# Reading a nanobody interface with a Bacillus DUF2922 protein

Target, a DUF2922 domain-containing protein from Bacillus: MTKQQYTYQVTFYLSDGKEISGRVTRDEDIGTCLNTLQDLIKNSKTICIPKIGTVIRTKYITHVKIIEVKNEND

Starting nanobody (VHH): EVQLVESGGGLVQPGRSLTLSCAASGFFNQQIENGWYRQAPGKQRELVAAIVATNTKAADSVKGRFTISRDNAKNSIYLQMNSLRPEDTALYYCAATRYFATHRRYWGQGTQVTVSS

Folding the sequences together gives this model.
């Protein structure tokens, strides 16, 4: 397994119009991460994001967006 | 109040198989990344295999020989270890963390696997 790491920002869009974002660092491509998020939302009643002290009930999530976060040294 | 209890370790001959089990309690299982780690004497603890939702990964040193799986109904995580080698000798730990909370990982006490003639 390679040691290459990617950081993704995940945004949950809620039915009340609010957004909640979290970050994950993975050694997987974005499509794999998106599949994991799909499975988590399908199979969980809540999503817990401890870093921001937030618990989201999945029935209030309208959609999820994931983007890779890159350093801008250049 | 997260508790992880490993079992299934022991002394086995090279080339044999062993299944490790980890029972989890007091924890939300749907959002948990579970892993098996190992630590041999004088070495750093290393990731062996991990699972979150339906996605798995394994260290290169065990790829094709070890398989992680999870039974959500039983809150149990398994490591199937095939074609065991002496270099697999280590204390094996079950671990859990929430997918979005990598700064707090929970550990079991470990189960010893010894591969020797």
């Amino acid at each position: 397994m390679t040691k290459q790491q990617y950081t993704y920002q995940v945004t949950f869009y809620l039915s009340d119009g609010k957004e909640i974002s979290g970050r994950v660092t993975r050694d997987e491509d974005i499509g794999t991460c998106l599949n994991t998020l799909q499975d988590l939302i399908k199979n969980s009643k809540t999503i817990c994001i401890p870093k921001i002290g937030t618990v989201i009930r999945t029935k209030y999530i309208t959609h999820v967006k994931i983007i890779e976060v890159k350093n801008e040294n250049d | 109040e997260v508790q992880l209890v490993e079992s299934g370790g022991g002394l086995v001959q090279p080339g044999r198989s062993l299944t490790l089990s980890c029972a989890a309690s007091g924890f939300f299982n749907q959002q948990i990344e579970n892993g098996w780690y190992r630590q041999a004497p004088g070495k750093q603890r290393e990731l062996v295999a991990a699972i979150v939702a339906t996605n798995t990964k394994a260290a290169d040193s065990v790829k094709g020989r070890f398989t992680i799986s999870r039974d959500n109904a039983k809150n149990s995580i398994y490591l199937q270890m095939n074609s065991l080698r002496p270099e697999d000798t280590a204390l094996y730990y079950c671990a859990a963390t929430r997918y979005f909370a990598t700064h707090r990982r929970y550990w079991g006490q470990g189960t010893q696997v010894t591969v020797s003639s």

## The site

The site spans a target helix bearing Thr36, Leu37, Asp39 and Leu40, strands bearing Phe12, Val24, Arg26 and Ile47 to Ile49, and loops bearing Asp27, Glu28, Pro50 and Lys51. The nanobody meets it with its binding loops, CDR1, CDR2 and CDR3. Numbering is sequential along each chain and follows no antibody scheme.

All structures and outcomes here are computed predictions, so real binding may differ. Each round mutates the incumbent, the best design so far, and is compared with it.

## Facing the target's helix and strands

In round 1, what comes of pairing p.Gln31Tyr in CDR1 with p.Tyr99Glu in CDR3?

The result is a predicted loss. In the incumbent, binder Gln31 touches target Ile47 and hydrogen-bonds to the Cys48 backbone, while binder Tyr99 lies against target Val24, Arg26, Thr36 and Leu40. The variant cannot be placed reliably. A charged glutamate probably suits that partly oily surface poorly, though either mutation could be responsible.

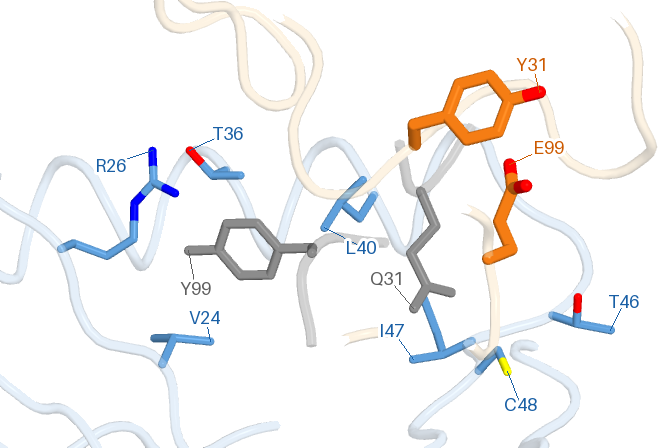
Mutations p.Gln31Tyr and p.Tyr99Glu are laid onto the earlier pose, with old side chains gray, new ones orange and target residues, including Arg26, Leu40 and Cys48, blue. Dashes in these pictures mark polar contacts in a single prediction; the discussion ignores those that don't recur across predictions.

How does round 2 fare with p.Lys57Tyr in CDR2 and p.Tyr99Ile?

It ranks worse, and its position on the target is uncertain. Binder Lys57 forms a salt bridge with target Asp27, which a neutral tyrosine cannot keep. Isoleucine at 99 is hydrophobic but lacks the ring's reach and flat face. Both changes may contribute.

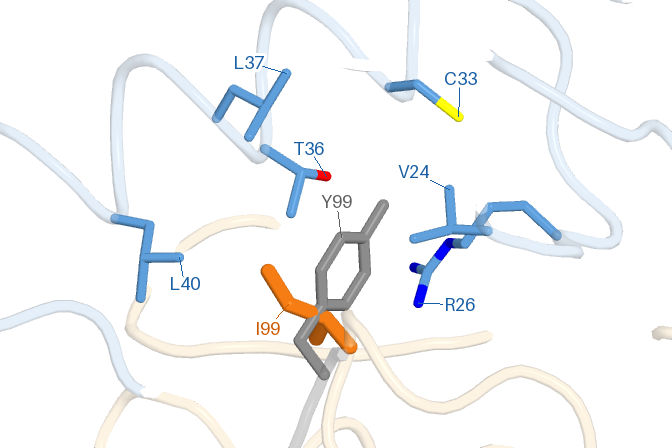
Mutation p.Tyr99Ile is shown with target Val24, Arg26, Thr36 and Leu40.

What does p.Tyr99Asn do alone in round 3?

It is predicted to weaken binding. No dependable arrangement emerges, but this time the loss belongs to position 99. A short, polar amide presumably cannot cover target Val24 and Leu40 as the tyrosine ring does.

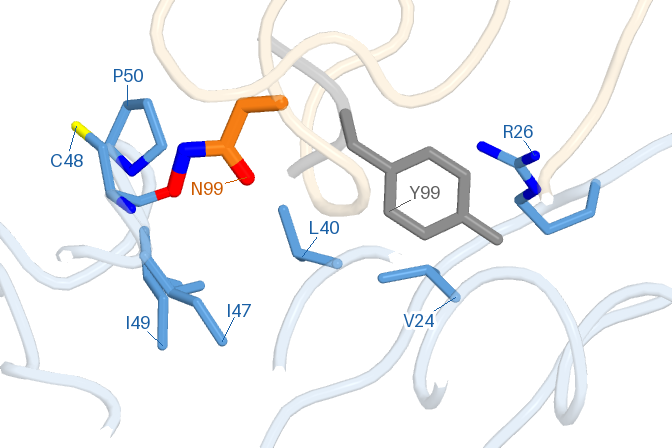
Mutation p.Tyr99Asn appears with target Val24, Arg26, Leu40 and Ile47 to Pro50.

Round 4 combines p.Asn55Asp in CDR2 with p.Arg98Lys in CDR3. Where does it rank?

It ranks worse, so the starting design remains the incumbent. There, binder Asn55 hydrogen-bonds to target Thr36, and binder Arg98 rests on target Cys48 and Pro50. The variant's contacts are unresolved. Aspartate gives up a hydrogen-bond donor and may be repelled by target Glu28, but the lysine's share is unknown.

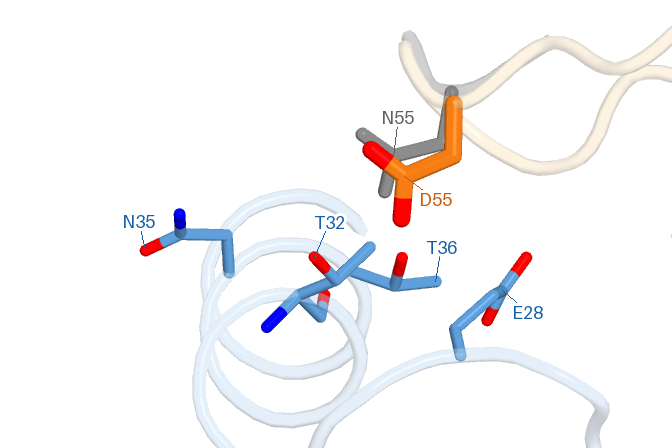
Mutation p.Asn55Asp is laid onto the earlier pose beside target Glu28, Thr32 and Thr36.

## Along the target from Thr46 to Lys51

What follows from p.Ala58Tyr in CDR2 and p.Ala101Asp in CDR3 in round 5?

The pair brings a predicted gain and is carried forward. Binder position 58 has no consistent target contact before or after, position 101 stays against target Pro50, and binder Gln31 loses its packing with target Cys48. These contacts do not explain the gain, although aspartate might benefit from the positive charge of target Lys51.

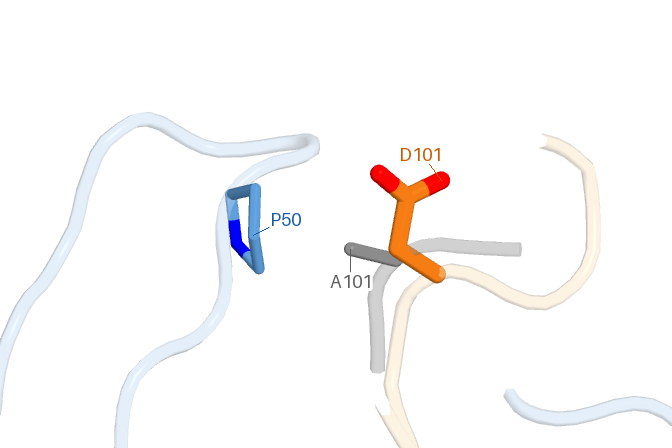
Mutation p.Ala101Asp is shown beside target Pro50.

How do p.Gln31Trp and the CDR2 mutation p.Thr54Asn affect the design in round 6?

They make a far poorer predicted binder, with no reliable placement. In the incumbent, binder Gln31 hydrogen-bonds to the backbone of target Thr46 and Cys48, and binder Thr54 to target Asp39. Bulky tryptophan is unlikely to reproduce the amide's bonds, and asparagine may shift the bond at 54, but their effects cannot be separated.

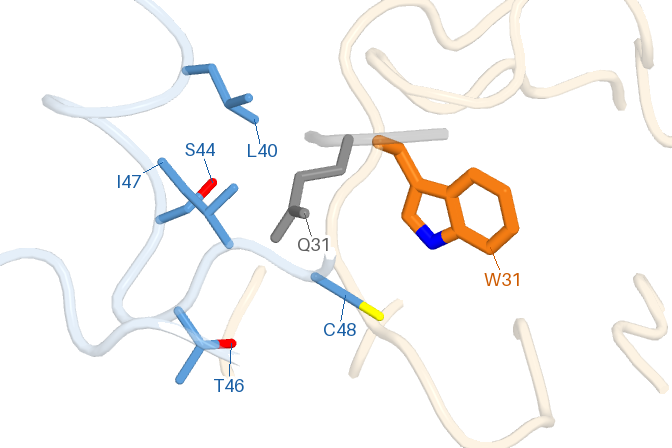
Mutation p.Gln31Trp appears with target Leu40, Thr46, Ile47 and Cys48.

## Around the helix and its neighbors

In round 7, what is the effect of p.Asn55Tyr with p.His103Ser in CDR3?

The variant ranks better and becomes the incumbent. Binder position 55 trades its hydrogen bond to target Thr36 for ring contact with target Glu28 and Thr32. Position 103 has no lasting contact in either form. Broader packing by tyrosine is a plausible reason, though neither mutation is tested alone.

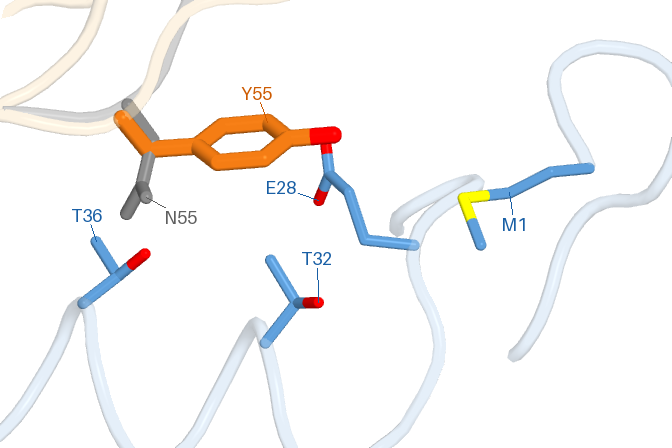
Mutation p.Asn55Tyr is shown with target Glu28, Thr32 and Thr36.

What happens when round 8 introduces p.Tyr99Trp?

Predicted binding is about unchanged, and the incumbent keeps Tyr99. Tryptophan retains contact with target Arg26, Thr36 and Leu40, reaches Cys33 and Leu37, and adds a backbone hydrogen bond with Arg26. Binder Arg98 also gains contact with target Cys48, and binder Asp101 bonds to the target's Lys51 backbone. A larger ring apparently fits, but added contacts need not improve the ranking.

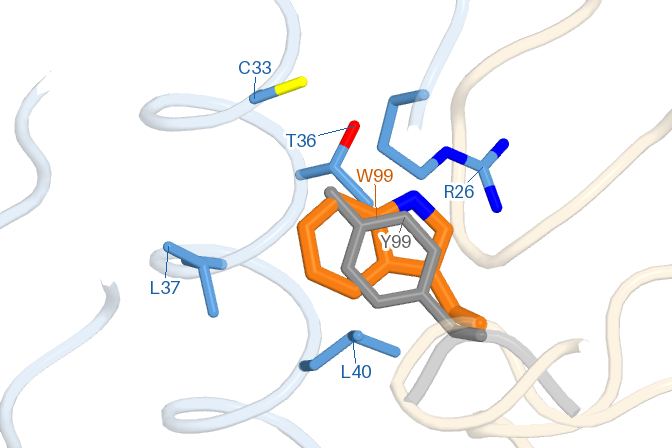
Mutation p.Tyr99Trp sits among target Arg26, Cys33, Thr36, Leu37 and Leu40.

Where do p.Gln31Met and p.Tyr55Ser take round 9?

They produce a large predicted loss and leave the complex poorly defined. Methionine is close to glutamine in size but cannot replace its hydrogen bonds to the target's Thr46 and Cys48 backbone. Serine is probably too small to cover target Glu28 and Thr32. Either could account for the drop.

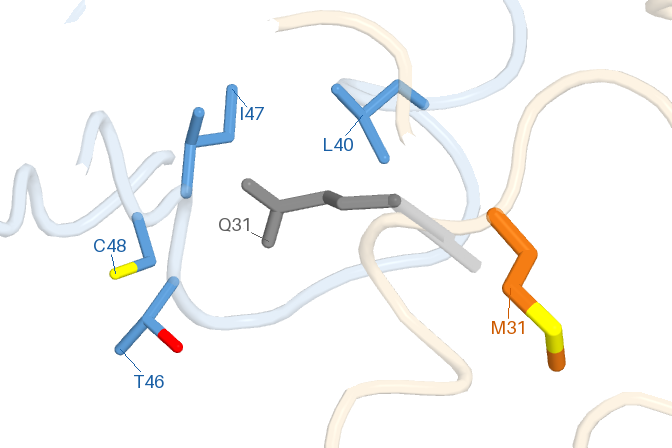
Mutation p.Gln31Met is drawn with target Leu40, Thr46, Ile47 and Cys48.

## The hydrophobic patch under CDR3

Round 10 pairs p.Lys57Arg with p.Tyr99Glu. How does it compare?

It ranks far worse, with no trustworthy binding geometry. Arginine keeps the charge with which binder Lys57 pairs with target Asp27 and Glu28. Suspicion therefore falls more on glutamate, which removes the ring from target Arg26, Thr36 and Leu40, though this pairing cannot prove it.

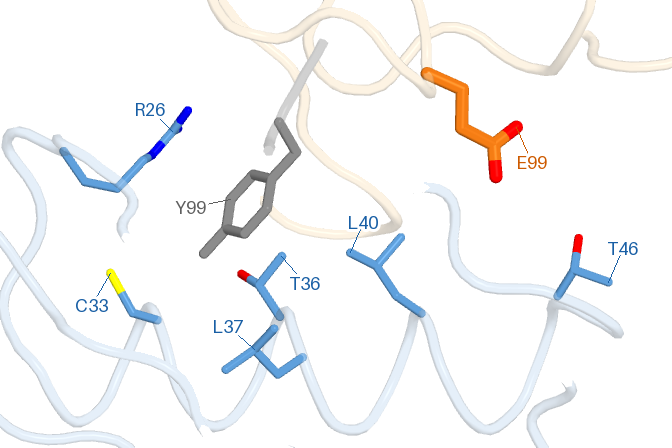
Mutation p.Tyr99Glu is laid onto the earlier pose near target Arg26, Thr36 and Leu40.

What do p.Tyr55Phe and the CDR3 mutation p.Phe100Val yield in round 11?

Together they are predicted to weaken binding greatly. The incumbent's Phe100 nestles among target Phe12, Val24, Leu37, Leu40, Ile47 and Ile49, while the variant has no clear placement. Valine would likely underfill this hydrophobic pocket, although losing the hydroxyl at binder position 55 may also matter.

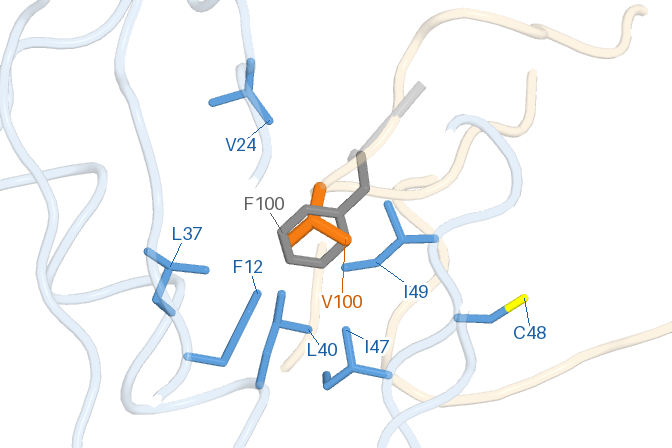
Mutation p.Phe100Val is shown among target Phe12, Val24, Leu37, Leu40, Ile47 and Ile49.

How does the design respond to p.Tyr99Ala in round 12?

A large predicted loss follows. Alanine leaves only a methyl group where the ring meets target Arg26, Thr36 and Leu40, and the nanobody can no longer be positioned with confidence. With nothing else mutated, this suggests that the ring is a main support of the interface.

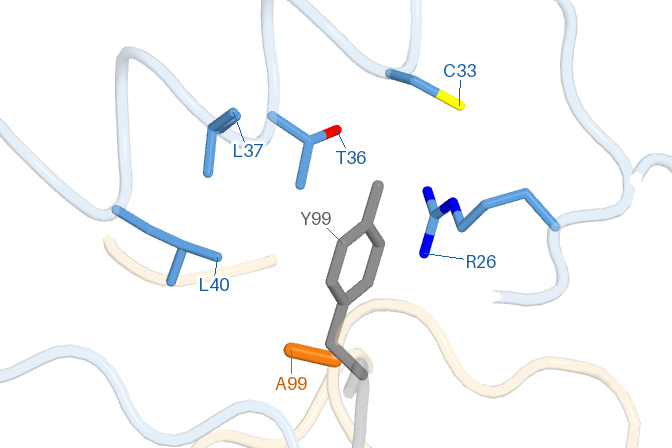
Mutation p.Tyr99Ala appears with target Arg26, Thr36 and Leu40.

In round 13, what results from p.Tyr99Phe and p.Thr102Asp, both in CDR3?

The variant is a poorer predicted binder. Phenylalanine keeps tyrosine's partners and adds target Val24 and Leu37, while aspartate turns a glancing contact with target Thr25 into a hydrogen bond. Binder Phe100 gains target Val10 but loses Leu40, and binder Gln31 loses its bond to the target's Thr46 backbone. Those shifts or the missing hydroxyl may be the cost, but the contacts do not settle it.

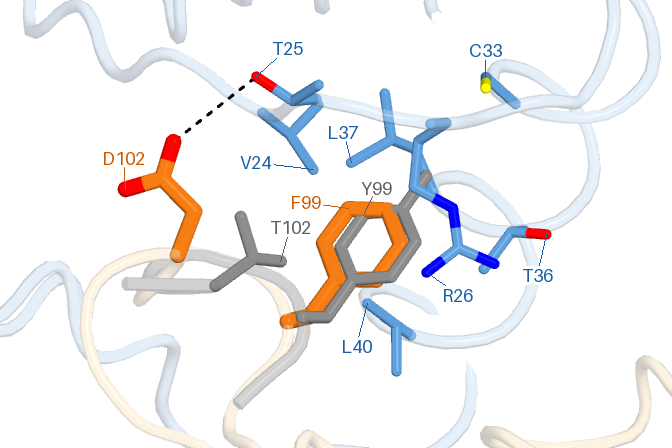
Mutations p.Tyr99Phe and p.Thr102Asp are shown with target Val24, Thr25, Arg26 and Leu37.

## The target loops flanking the patch

What does p.Arg98Asp do in round 14?

It is predicted to strengthen binding greatly and enters the incumbent. Arginine only grazes target Cys48 and Pro50, whereas aspartate sits against Pro50. Binder Gln31, Tyr99 and Arg104 gain contact with target Leu40, Val24 and Pro50, respectively. Gln31 lets go of target Thr46 and Ile47, and binder Ala53 of target Asp39. A shorter, acidic side chain may seat CDR3 better near target Lys51, though no salt bridge is seen.

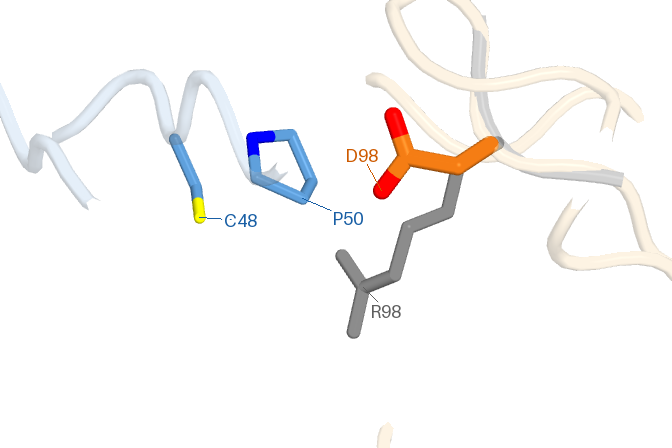
Mutation p.Arg98Asp is drawn beside target Cys48 and Pro50.

How does round 15 turn out with p.Tyr55Asn and p.Tyr99Phe?

It ranks worse. Asparagine regains the hydrogen bond to target Thr36 but gives up Glu28 and Thr32, and phenylalanine exchanges target Val24 for Leu37. Among other shifts, binder Arg104 leaves target Pro50. Together with rounds 7 and 13, this hints that tyrosine suits both positions, without isolating either.

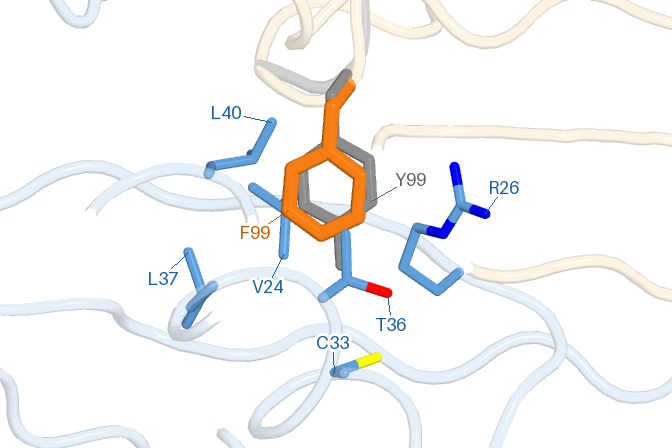
Mutation p.Tyr99Phe appears with target Val24, Arg26, Thr36 and Leu37.

Round 16 places p.Asp101Ile and p.Arg104Lys in CDR3. What is the outcome?

The predicted loss is large. Binder Asp101 touches target Pro50 and Lys51, but isoleucine keeps only Pro50, and lysine at 104 fails to hold arginine's contact with that proline. Removing an acid beside Lys51 and losing arginine's broad, flat tip are both plausible causes.

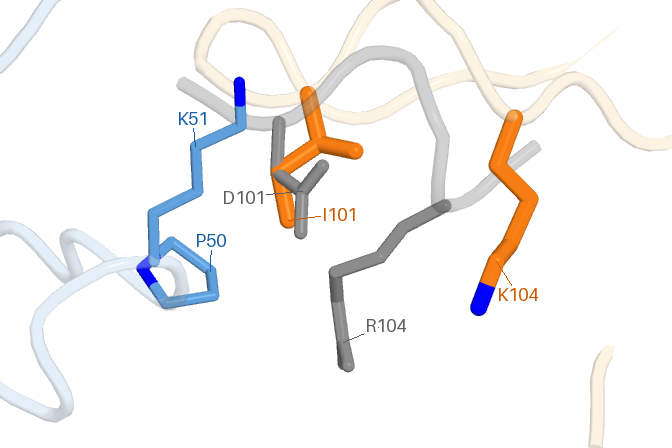
Mutations p.Asp101Ile and p.Arg104Lys are shown with target Pro50 and Lys51.

What comes of p.Lys57Trp and p.Tyr58Asn in round 17?

This is a far poorer predicted binder, and the incumbent stands. Binder Lys57's salt bridges to target Asp27 and Glu28 vanish, as does binder Tyr58's faint contact with target Met1, and neither replacement engages steadily. Binder Tyr55 leaves target Glu28 as binder residues 53 to 55 make new contacts with target Asp39. The salt bridges seem worth lysine's closeness to positive target Arg26, although position 58 may contribute.

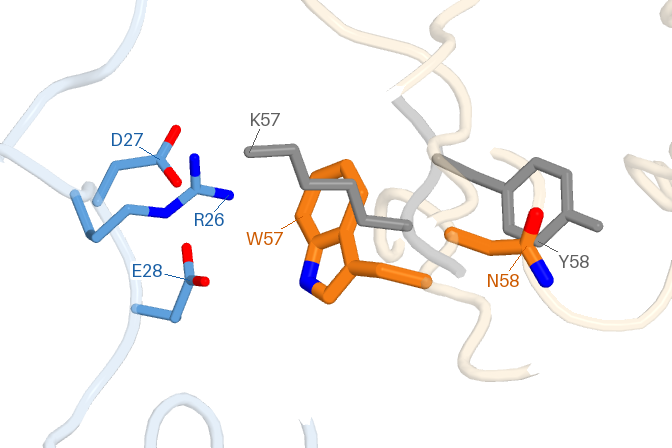
Mutations p.Lys57Trp and p.Tyr58Asn are drawn with target Arg26, Asp27 and Glu28.

## The whole interface

The best design overall comes from round 14. It carries p.Asn55Tyr, p.Ala58Tyr, p.Arg98Asp, p.Ala101Asp and p.His103Ser, ranks far better than the start, and has a confidently predicted interface.

Its sequence: EVQLVESGGGLVQPGRSLTLSCAASGFFNQQIENGWYRQAPGKQRELVAAIVATYTKYADSVKGRFTISRDNAKNSIYLQMNSLRPEDTALYYCAATDYFDTSRRYWGQGTQVTVSS

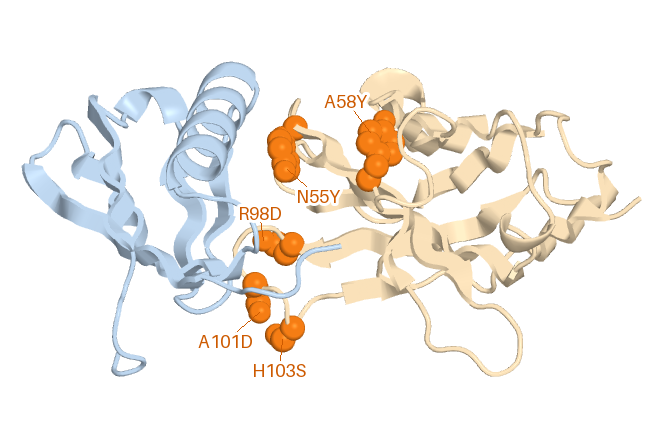
The final complex shows the target in pale blue and the binder in pale orange, with side chains that differ from the start as orange spheres.

The predictions favor an aromatic center in CDR3. Binder position 99 does best with tyrosine or tryptophan against target Arg26 and the helix, while Phe100 fills the adjoining hydrophobic pocket. Near target Pro50 and Lys51, they favor aspartate at binder position 98, the clearest single gain, alongside Asp101 and Arg104.

Around that center, the favored binder has Gln31 to bond with the target backbone, Thr54 to bond with target Asp39, and Tyr55 to cover target Glu28 and Thr32. Its charges complement the target's, with binder Lys57 facing Asp27 and Glu28, and binder Glu33, never varied, facing Arg26. Outside positions 98 and 99, the tested preferences rest on paired mutations and are less certain.

The predictions argue against small, acidic or other nonaromatic residues at 99 and, more tentatively, against shrinking Phe100, replacing Gln31's amide or removing the charge at 57 or 101. They reward a match of shape and charge more consistently than added contacts alone.